Student: How can a small binder grip a site that mixes greasy helical surfaces with a cluster of charged side chains? The target is a GntR family transcriptional regulator from Actinomycetes.

Target sequence: MVRVPESQRVRDALENAVIDGRYRPGERLDPAQLEEEFGCSRTPIREALQALERSGLVQIRPKRGTYVTELSIPELAERFEVMAELEGMAARLSARRIERESLEELERALRECEKHAAADDADSYYYANASFHGIVYDSCGNEYLRQQAHALKRVLQPYRRLQLRVPDRMRRSLTEHRVIADAIAVGDAETAENAARDHVLVQVKEFSHMVRTWKQVTEPATSSK

Starting minibinder, 63 residues: MNYDYLDEADKRRAERLFEQMEEVLRRAIEAKERFGRDSPEFQELAEEFRRLFAEWMAVVYDL

Backbone model:
């Protein structure tokens, strides 16, 4: 019988809570509350928080405590840009490499997205959506890409839940998933790549300028040069 | 801004939000120059900009 260490159980639960938005970006994580919630001592809690800091999901601030990571606007923009390309490449490779069992899983995940969208169930749709994208990453046949895509997606996932609160966003998301899944099913790598990349990010000059201006206004001026 | 992948309602919503972001940013620059980055005047505008960005992001990005 294999038992999961307490620190790993706590880490997995906290990671899910951060990803699910139960702990919001910028929120302080109270160690005493976590000890009570998980029924364990401070050592497993500290080990779990250190693991989450290494993965970028929390920040440990000396003398201040531990906080759920809150990405700045420039940091989000940079990560969305990279995520778009990872999504596109994963879909392109999946269109070429997906095996029948994985394609059946992808189609089932799409049907779950359809079911939850028809029920107007944003919370269940959120999880079905994550499963859909995970199958695309898992089916691309490039282990390094799979790992990078999952890691970056976890960092961005808390911001996805906020998006599903926008009216009609769930219906638009479903339409975009159908395009990706259909392209993968017929082996149309170019359509899969374009749909998945554009699914994530719009690239515009005006947005990049605004982000740079915001960064300059909010960051302390450097005294050199 | 190229919103061609959005339907017309979302395109108009994104355009309005972006214009609001531009105006709030302009006001934030002025507030920083006049009152400084740590002032309540600047901080309130910076928070409004972050709120508008989150709304705009929700319309234009799909994660």
């Amino acid at each position: 019988m294999v038992r999961v260490p307490e620190s790993q159980r706590v880490r997995d639960a906290l990671e899910n809570a951060v990803i699910d938005g139960r702990y919001r970006p910028g929120e302080r994580l109270d160690p005493a509350q976590l000890e009570e919630e998980f029924g364990c001592s401070r050592t497993p809690i500290r080990e779990a928080l250190q693991a989450l800091e290494r993965s970028g999901l929390v920040q440990i601030r000396p003398k201040r405590g531990t906080y759920v990571t809150e990405l700045s606007i420039p940091e989000l923009a940079e990560r969305f840009e990279v995520m778009a390309e990872l999504e596109g490449m994963a879909a392109r490779l999946s269109a070429r490499r997906i095996e029948r069992e994985s394609l059946e899983e992808l189609e089932r995940a799409l049907r779950e997205c359809e079911k939850h969208a028809a029920a107007d169930d944003a919370d269940s749709y959120y999880y079905a959506n994550a499963s859909f994208h995970g199958i695309v990453y898992d089916s691309c046949g490039n282990e390094y890409l799979r790992q990078q895509a999952h890691a970056l997606k976890r960092v961005l996932q808390p911001y996805r839940r906020l998006q599903l609160r926008v009216p009609d966003r769930m219906r638009r998301s479903l339409t975009e998933h159908r395009v990706i899944a259909d392209a993968i099913a017929v082996g149309d790598a170019e359509t899969a790549e374009n749909a998945a990349r554009d699914h994530v990010l719009v690239q515009v000059k005006e947005f990049s300028h605004m982000v740079r201006t915001w960064k300059q206004v909010t960051e302390p001026a450097t005294s050199s040069k | 801004m190229n919103y061609d992948y959005l339907d017309e309602a979302d395109k108009r919503r994104a355009e309005r939000l972006f214009e609001q972001m531009e105006e709030v940013l302009r006001r934030a620059i002025e507030a920083k120059e006049r009152f400084g980055r740590d002032s309540p005047e600047f901080q309130e505008l910076a928070e409004e900009f972050r709120r508008l960005f989150a709304e705009w992001m929700a319309v234009v990005y799909d994660l």

Tutor: It has to bury hydrophobic surface without stranding polar groups. All structures and outcomes here come from computational predictions assessed at the interface, not from measurements. Mutations are always in the binder, and each mutant is compared with the best design so far, the incumbent.

Student: Phe18 rests against target Glu206, Phe207 and Met210, and Phe53 against Ile73 and Phe207. Will Phe18Met/Phe53Ile let the binder engage more strongly?

Tutor: No, far less strongly, by prediction, and no reliable binding mode emerges. Removing both rings beside target Phe207 probably undermines the packing.

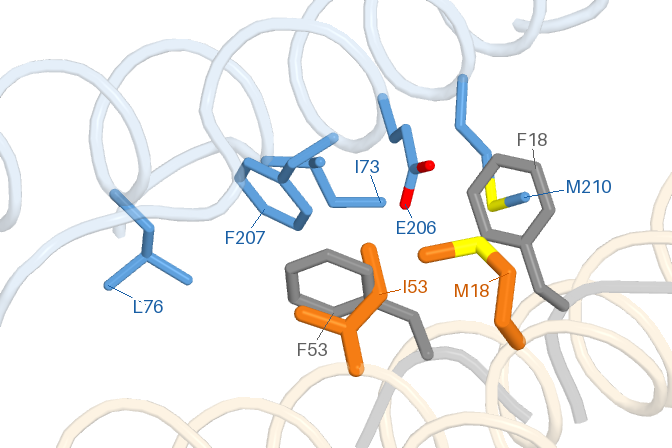
Phe18Met/Phe53Ile near target Ile73, Phe207 and Met210, with old side chains gray, new ones orange and target residues blue. Throughout, dashed lines are the polar contacts of just the one model drawn; the description keeps to bonds found in a majority of the models.

Student: Is Phe42Met/Phe49Gln/Trp56Phe/Asp62Leu a stronger binder? The original aromatics cover target Ile73 and a stretch from Phe207 to Thr218, while Asp62 forms salt bridges with Arg160 and Arg169.

Tutor: No, it is predicted to be weaker, and its placement is uncertain. Lost aromatic surface and lost charge pairing could both contribute.

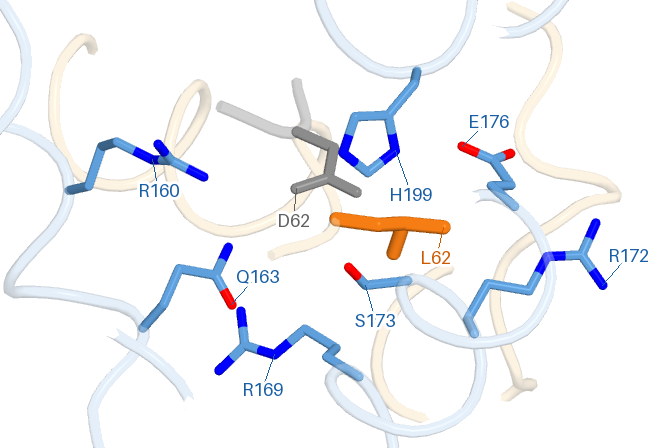
Asp62Leu near target Arg160, Arg169 and Glu176.

Student: Leu25 touches target Thr213 and Trp214, and Leu63 touches Phe80, Leu156 and Arg160. Does Leu25Trp/Leu63Phe hurt or help?

Tutor: It hurts predicted binding badly, leaving no convincing complex. One or both rings may be too bulky for the space a leucine fills.

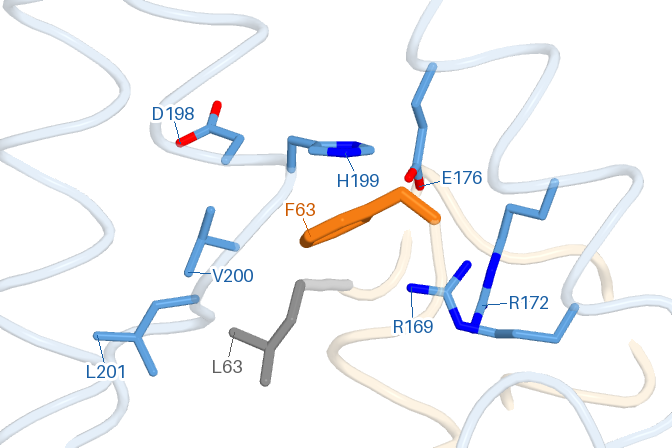
Leu63Phe, overlaid on the incumbent's pose, near target Arg169, Glu176 and His199.

Student: Will Glu22Gln/Phe49Met/Asp62Glu/Leu63Ile tighten the grip? Besides the two tail positions, this changes Glu22, on target Met210, and Phe49, on Ile73, Met210 and Trp214.

Tutor: No, modelled binding is about the same, so the starting design stays. Glu62 keeps the salt bridges and Ile63 gains backbone hydrogen bonds, but positions 22 and 49 both let go of target Met210. Gains and losses may cancel.

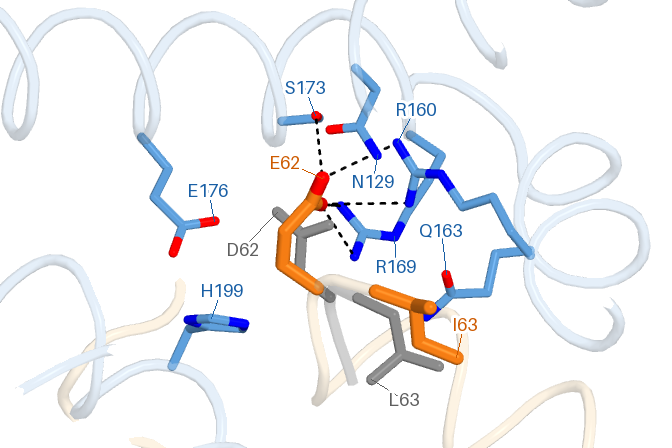
Asp62Glu/Leu63Ile near target Asn129, Arg160, Arg169 and Ser173.

Student: Is Phe53Ile/Val60Ile stronger? Phe53 sits on target Ile73 and Phe207, whereas Val60 only grazes Arg172 and Val202.

Tutor: No, the prediction is weaker binding, without a dependable pose. Both mutants carrying Phe53Ile lose ground, which suggests the ring matters, though neither isolates it.

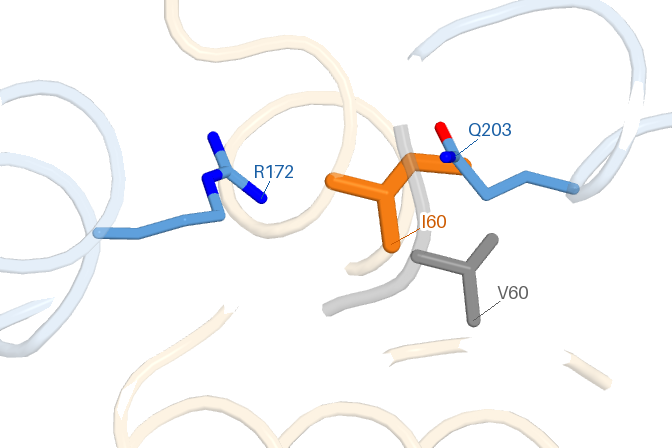
Val60Ile near target Arg172 and Gln203.

Student: Lys32 touches target Val217 and hydrogen-bonds to its backbone, and Arg37 lies against Thr218 and Pro220. Does Lys32Arg/Arg37Leu hurt or help?

Tutor: It helps predicted binding and becomes the incumbent. Arg32 bonds to the backbone of both target Val217 and Glu219, while Leu37 preserves the packing. Arginine's branched tip plausibly bridges carbonyls better than lysine can, though the two mutations share the credit.

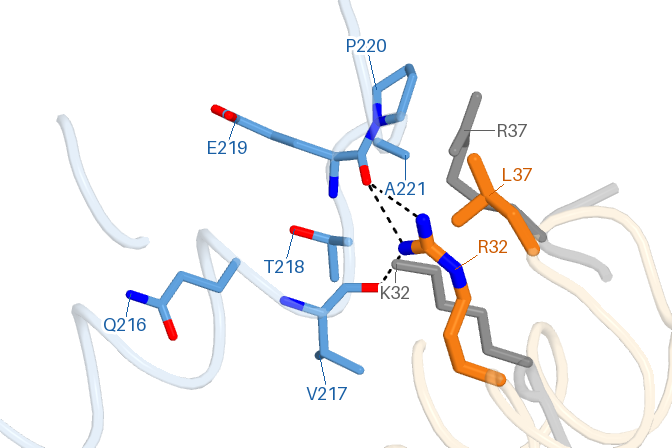
Lys32Arg/Arg37Leu near target Val217, Thr218, Glu219 and Pro220.

Student: Will Ile29Ser/Leu37Gln/Met57Leu/Ala58Val engage more strongly? On the target, Ile29 meets Thr213 and Val217, Leu37 meets Thr218 and Pro220, Met57 meets Phe80 and Gln163, and Ala58 meets Gln163, Val166 and Arg169.

Tutor: No, much less strongly in the model, which cannot place it reliably. Polar replacements may weaken the hydrophobic contacts, and valine may crowd position 58.

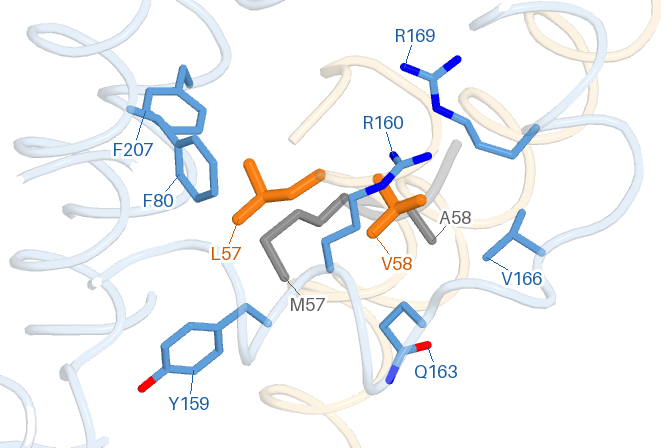
Met57Leu/Ala58Val near target Phe80, Gln163 and Val166.

Student: Is Leu37Pro/Met57Leu, at two of those same contacts, a stronger binder?

Tutor: No, it is computed to be weaker. Pro37 has no lasting target contact, and Leu57 keeps target Phe80 but loses Gln163. Reduced packing at either position could explain it.

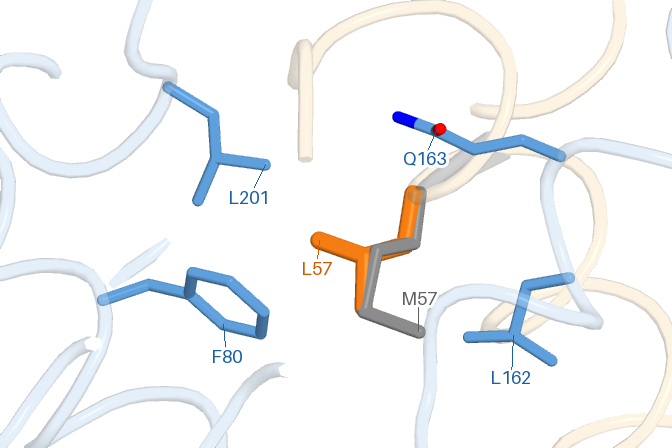
Met57Leu near target Phe80, Leu162 and Gln163.

Student: Ala46 sits against target Trp214, and Val59 just brushes Arg169. Does Ala46Glu/Val59Ile hurt or help?

Tutor: It hurts, according to the prediction. Glu46 still touches target Trp214 and the Ile59 backbone bonds to Arg172, but binder Arg50 loses Trp214 and binder Tyr5 loses its bond to target His199. A carboxylate may be costly beside that large hydrophobic ring.

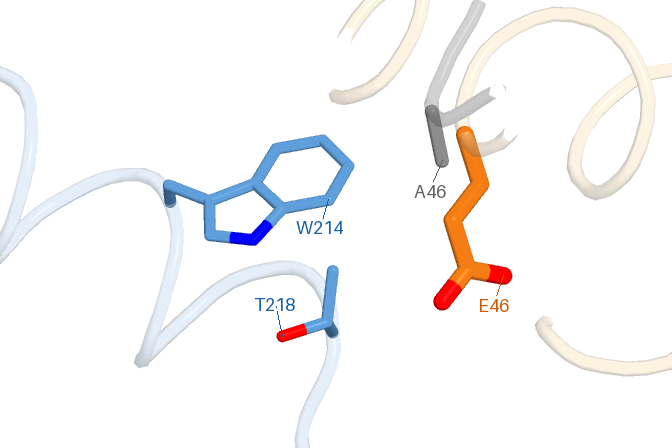
Ala46Glu near target Trp214 and Thr218.

Student: Will Phe18Trp/Asp62Pro strengthen binding? Phe18 covers target Glu206, Phe207 and Met210, and Asp62 pairs with Arg160 and Arg169 while lying close to Glu176.

Tutor: Yes, predicted binding is stronger, and both mutations carry forward. Trp18 offers the same partners a larger ring. Pro62 gives up the salt bridges, but makes backbone hydrogen bonds to target Arg160 and Gln163 and touches Asp198. Broader packing or relief of repulsion from target Glu176 may be responsible.

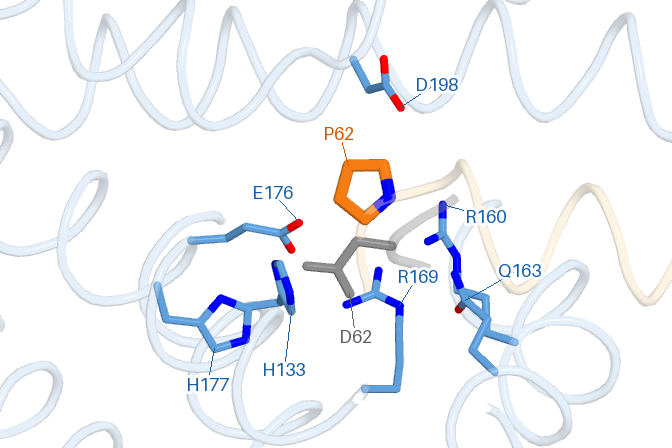
Asp62Pro near target Arg160, Gln163, Glu176 and Asp198.

Student: Is Met21Gly/Leu37Tyr/Ala46Ile/Pro62Glu stronger? It replaces that proline, along with residues touching target Met210, Thr218, Pro220 and Trp214.

Tutor: No, it is expected to be far weaker, with no trustworthy arrangement to inspect. Glycine removes packing and may loosen the binder's first helix, but any of the four could contribute.

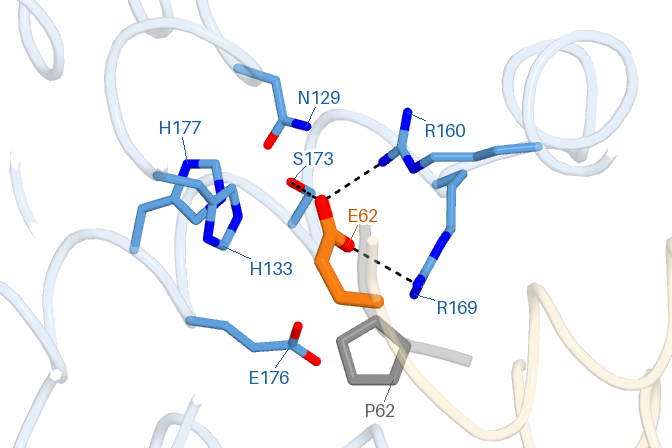
Pro62Glu near target Arg160, Arg169 and Glu176.

Student: Arg32 holds the target backbone at Val217 and Glu219, and Val59 contacts Val166 and Arg172. Does Arg32Ser/Val59Ile hurt or help?

Tutor: It hurts severely in the prediction, and the pose becomes uncertain. Serine is probably too short to replace arginine's bonds, although Val59Ile also appears in an earlier losing mutant.

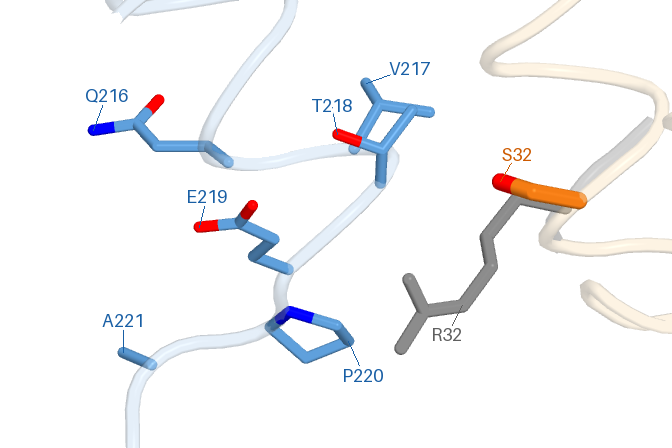
Arg32Ser near target Val217 and Glu219.

Student: Will Ala54Leu/Trp56Phe/Tyr61Leu/Pro62Asp engage more strongly? On the target, Ala54 skims Leu162, Trp56 covers Leu201 and Phe207, Tyr61 rests on Phe80, and Pro62 bonds to Arg160 and Gln163.

Tutor: Yes, more strongly as modelled, making it the incumbent. Leu61 keeps target Phe80, adds packing with Arg160 and Asp198, and gains a backbone bond to Arg172. Phe56 keeps its partners, and Leu54 makes only glancing contact. Asp62 bonds through its backbone, without salt bridges, close to the target's acidic Glu176 and Asp198. A better-seated tail may outweigh that repulsion, but no single mutation is isolated.

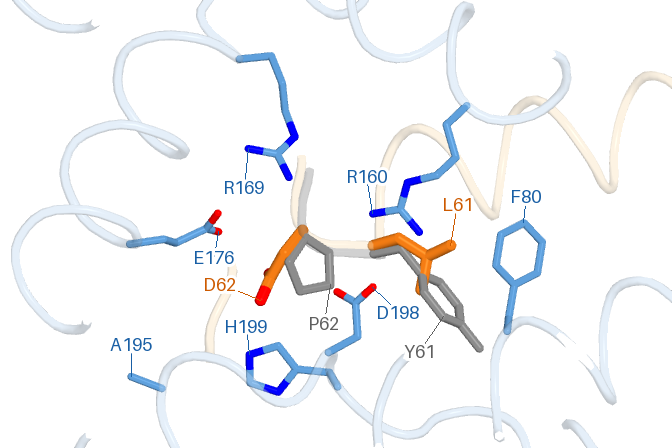
Tyr61Leu/Pro62Asp near target Phe80, Arg160, Glu176 and Asp198.

Student: Is Trp18Phe/Ile29Trp/Ala46Met/Asp62Glu stronger? Besides that aspartate, it changes Trp18 on target Glu206, Phe207 and Met210, Ile29 on Val217, and Ala46 on Trp214.

Tutor: No, predicted binding is much weaker. Phe18 loses target Phe207, and Glu62 trades bonds to Gln163 and Asp198 for one to His199. Trp29 and Met46 find no new partners, so their bulk may simply disturb the fit.

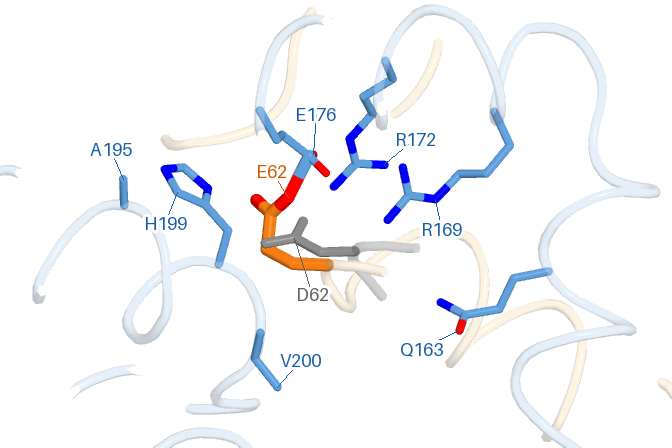
Asp62Glu near target Gln163, Glu176 and His199.

Student: Does Leu6His/Leu25Thr/Met57Lys/Leu63Phe hurt or help? On the target, Leu6 hardly reaches Arg172, Leu25 meets Thr213 and Trp214, Met57 now meets Phe80 and Phe207, and Leu63 now lies among Tyr125, Gln163, Arg169 and Ser173.

Tutor: It hurts computed binding greatly, and no clear pose results. Burying a lysine between aromatic rings is one plausible cost, and crowding at position 63 another.

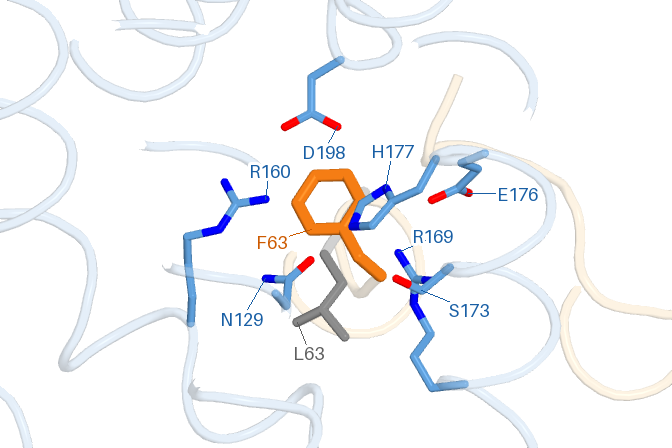
Leu63Phe, superimposed on the incumbent's pose, near target Asn129, Arg169 and Ser173.

Student: Arg50 bonds to the backbone of target Leu71, and Phe56 lies on Leu201 and Phe207. Will Arg50Pro/Phe56Tyr improve the hold?

Tutor: No, the predicted hold is far weaker. Pro50 touches target Ile73 and Tyr56 bonds to Gln203, but their old Leu71 and Leu201 contacts vanish, and binder Phe49 loses Ile73. Proline probably distorts the binder's second helix.

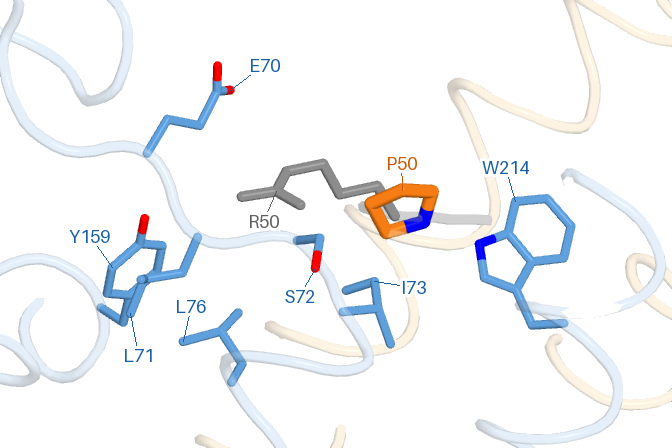
Arg50Pro near target Leu71, Ile73 and Trp214.

Student: Is Ala28Ser/Arg32Met stronger? Ala28 lightly touches target Trp214 and Val217, and Arg32 bonds to Val217 and Glu219.

Tutor: No, it is modelled as far weaker, with no well-defined complex. Methionine is long, but its side chain cannot donate hydrogen bonds. Together with the serine mutant, this suggests position 32 needs both reach and a donor.

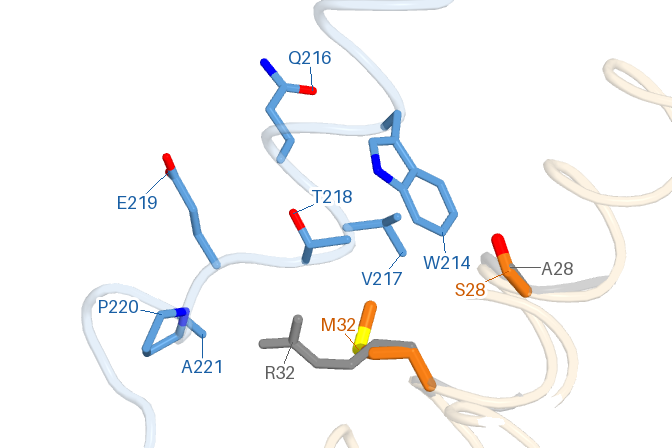
Ala28Ser/Arg32Met, placed on the incumbent's pose, near target Trp214, Val217 and Glu219.

Student: Ala46 faces target Trp214, and Phe53 contacts Ile73, Leu76 and Phe207. Does Ala46Ile/Phe53Leu hurt or help?

Tutor: It hurts predicted binding sharply. Ile46 touches target Thr218 instead of Trp214, and Leu53 loses Leu76. The binder seems to gain bulk where space is tight and lose it where reach matters.

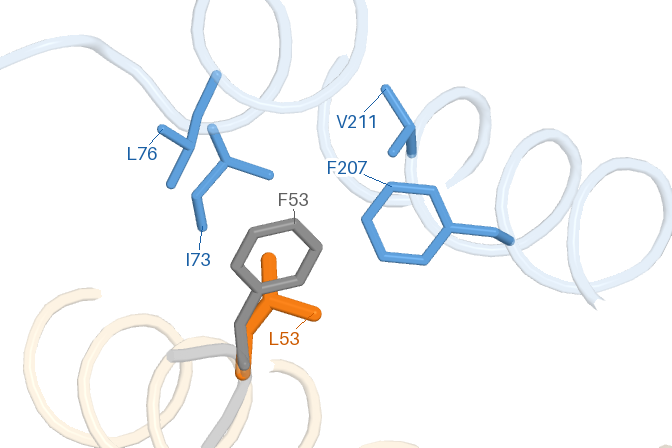
Phe53Leu near target Ile73, Leu76, Phe207 and Val211.

Student: Which design comes out best overall?

Tutor: The one carrying Phe18Trp/Lys32Arg/Arg37Leu/Ala54Leu/Trp56Phe/Tyr61Leu, with position 62 back at aspartate. It is predicted to bind far better than the start, through a confidently modelled interface.

Final sequence: MNYDYLDEADKRRAERLWEQMEEVLRRAIEARERFGLDSPEFQELAEEFRRLFLEFMAVVLDL

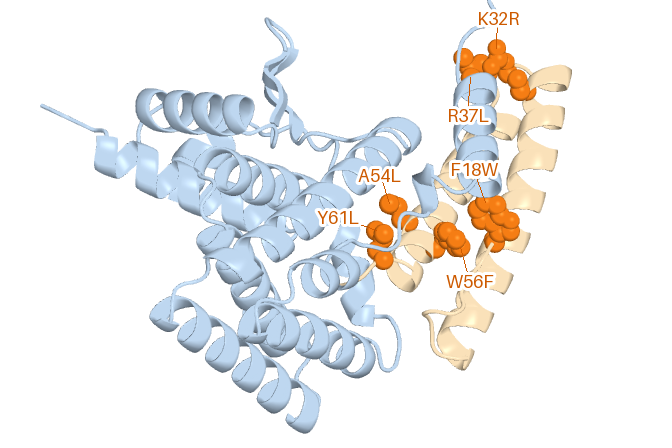
The final complex, with the target pale blue, the binder pale orange and side chains that differ from the start as orange spheres.

Student: So what does this target want from a binder?

Tutor: The predictions favor a hydrophobic face on two intact helices. Binder aromatics Trp18, Phe53 and Phe56 gather around target Phe207, with flexible Met57 also reaching Phe80. Binder Met21, Leu25, Phe49 and a small Ala46 cover target Met210 and Trp214. At one end, a long hydrogen-bond donor, binder Arg32, holds the target backbone, with Leu37 packing nearby. At the other, binder Leu61 and Leu63 supply packing while the tail's backbone bonds to the polar cluster, where salt bridges from position 62 appear dispensable.

Because the mutations come in groups, lessons about single positions remain inferences. Still, the predictions disfavor removing the ring at 53 or the donor at 32, enlarging 46, putting phenylalanine at 63, adding charge to the hydrophobic face, and placing proline or glycine within the helices.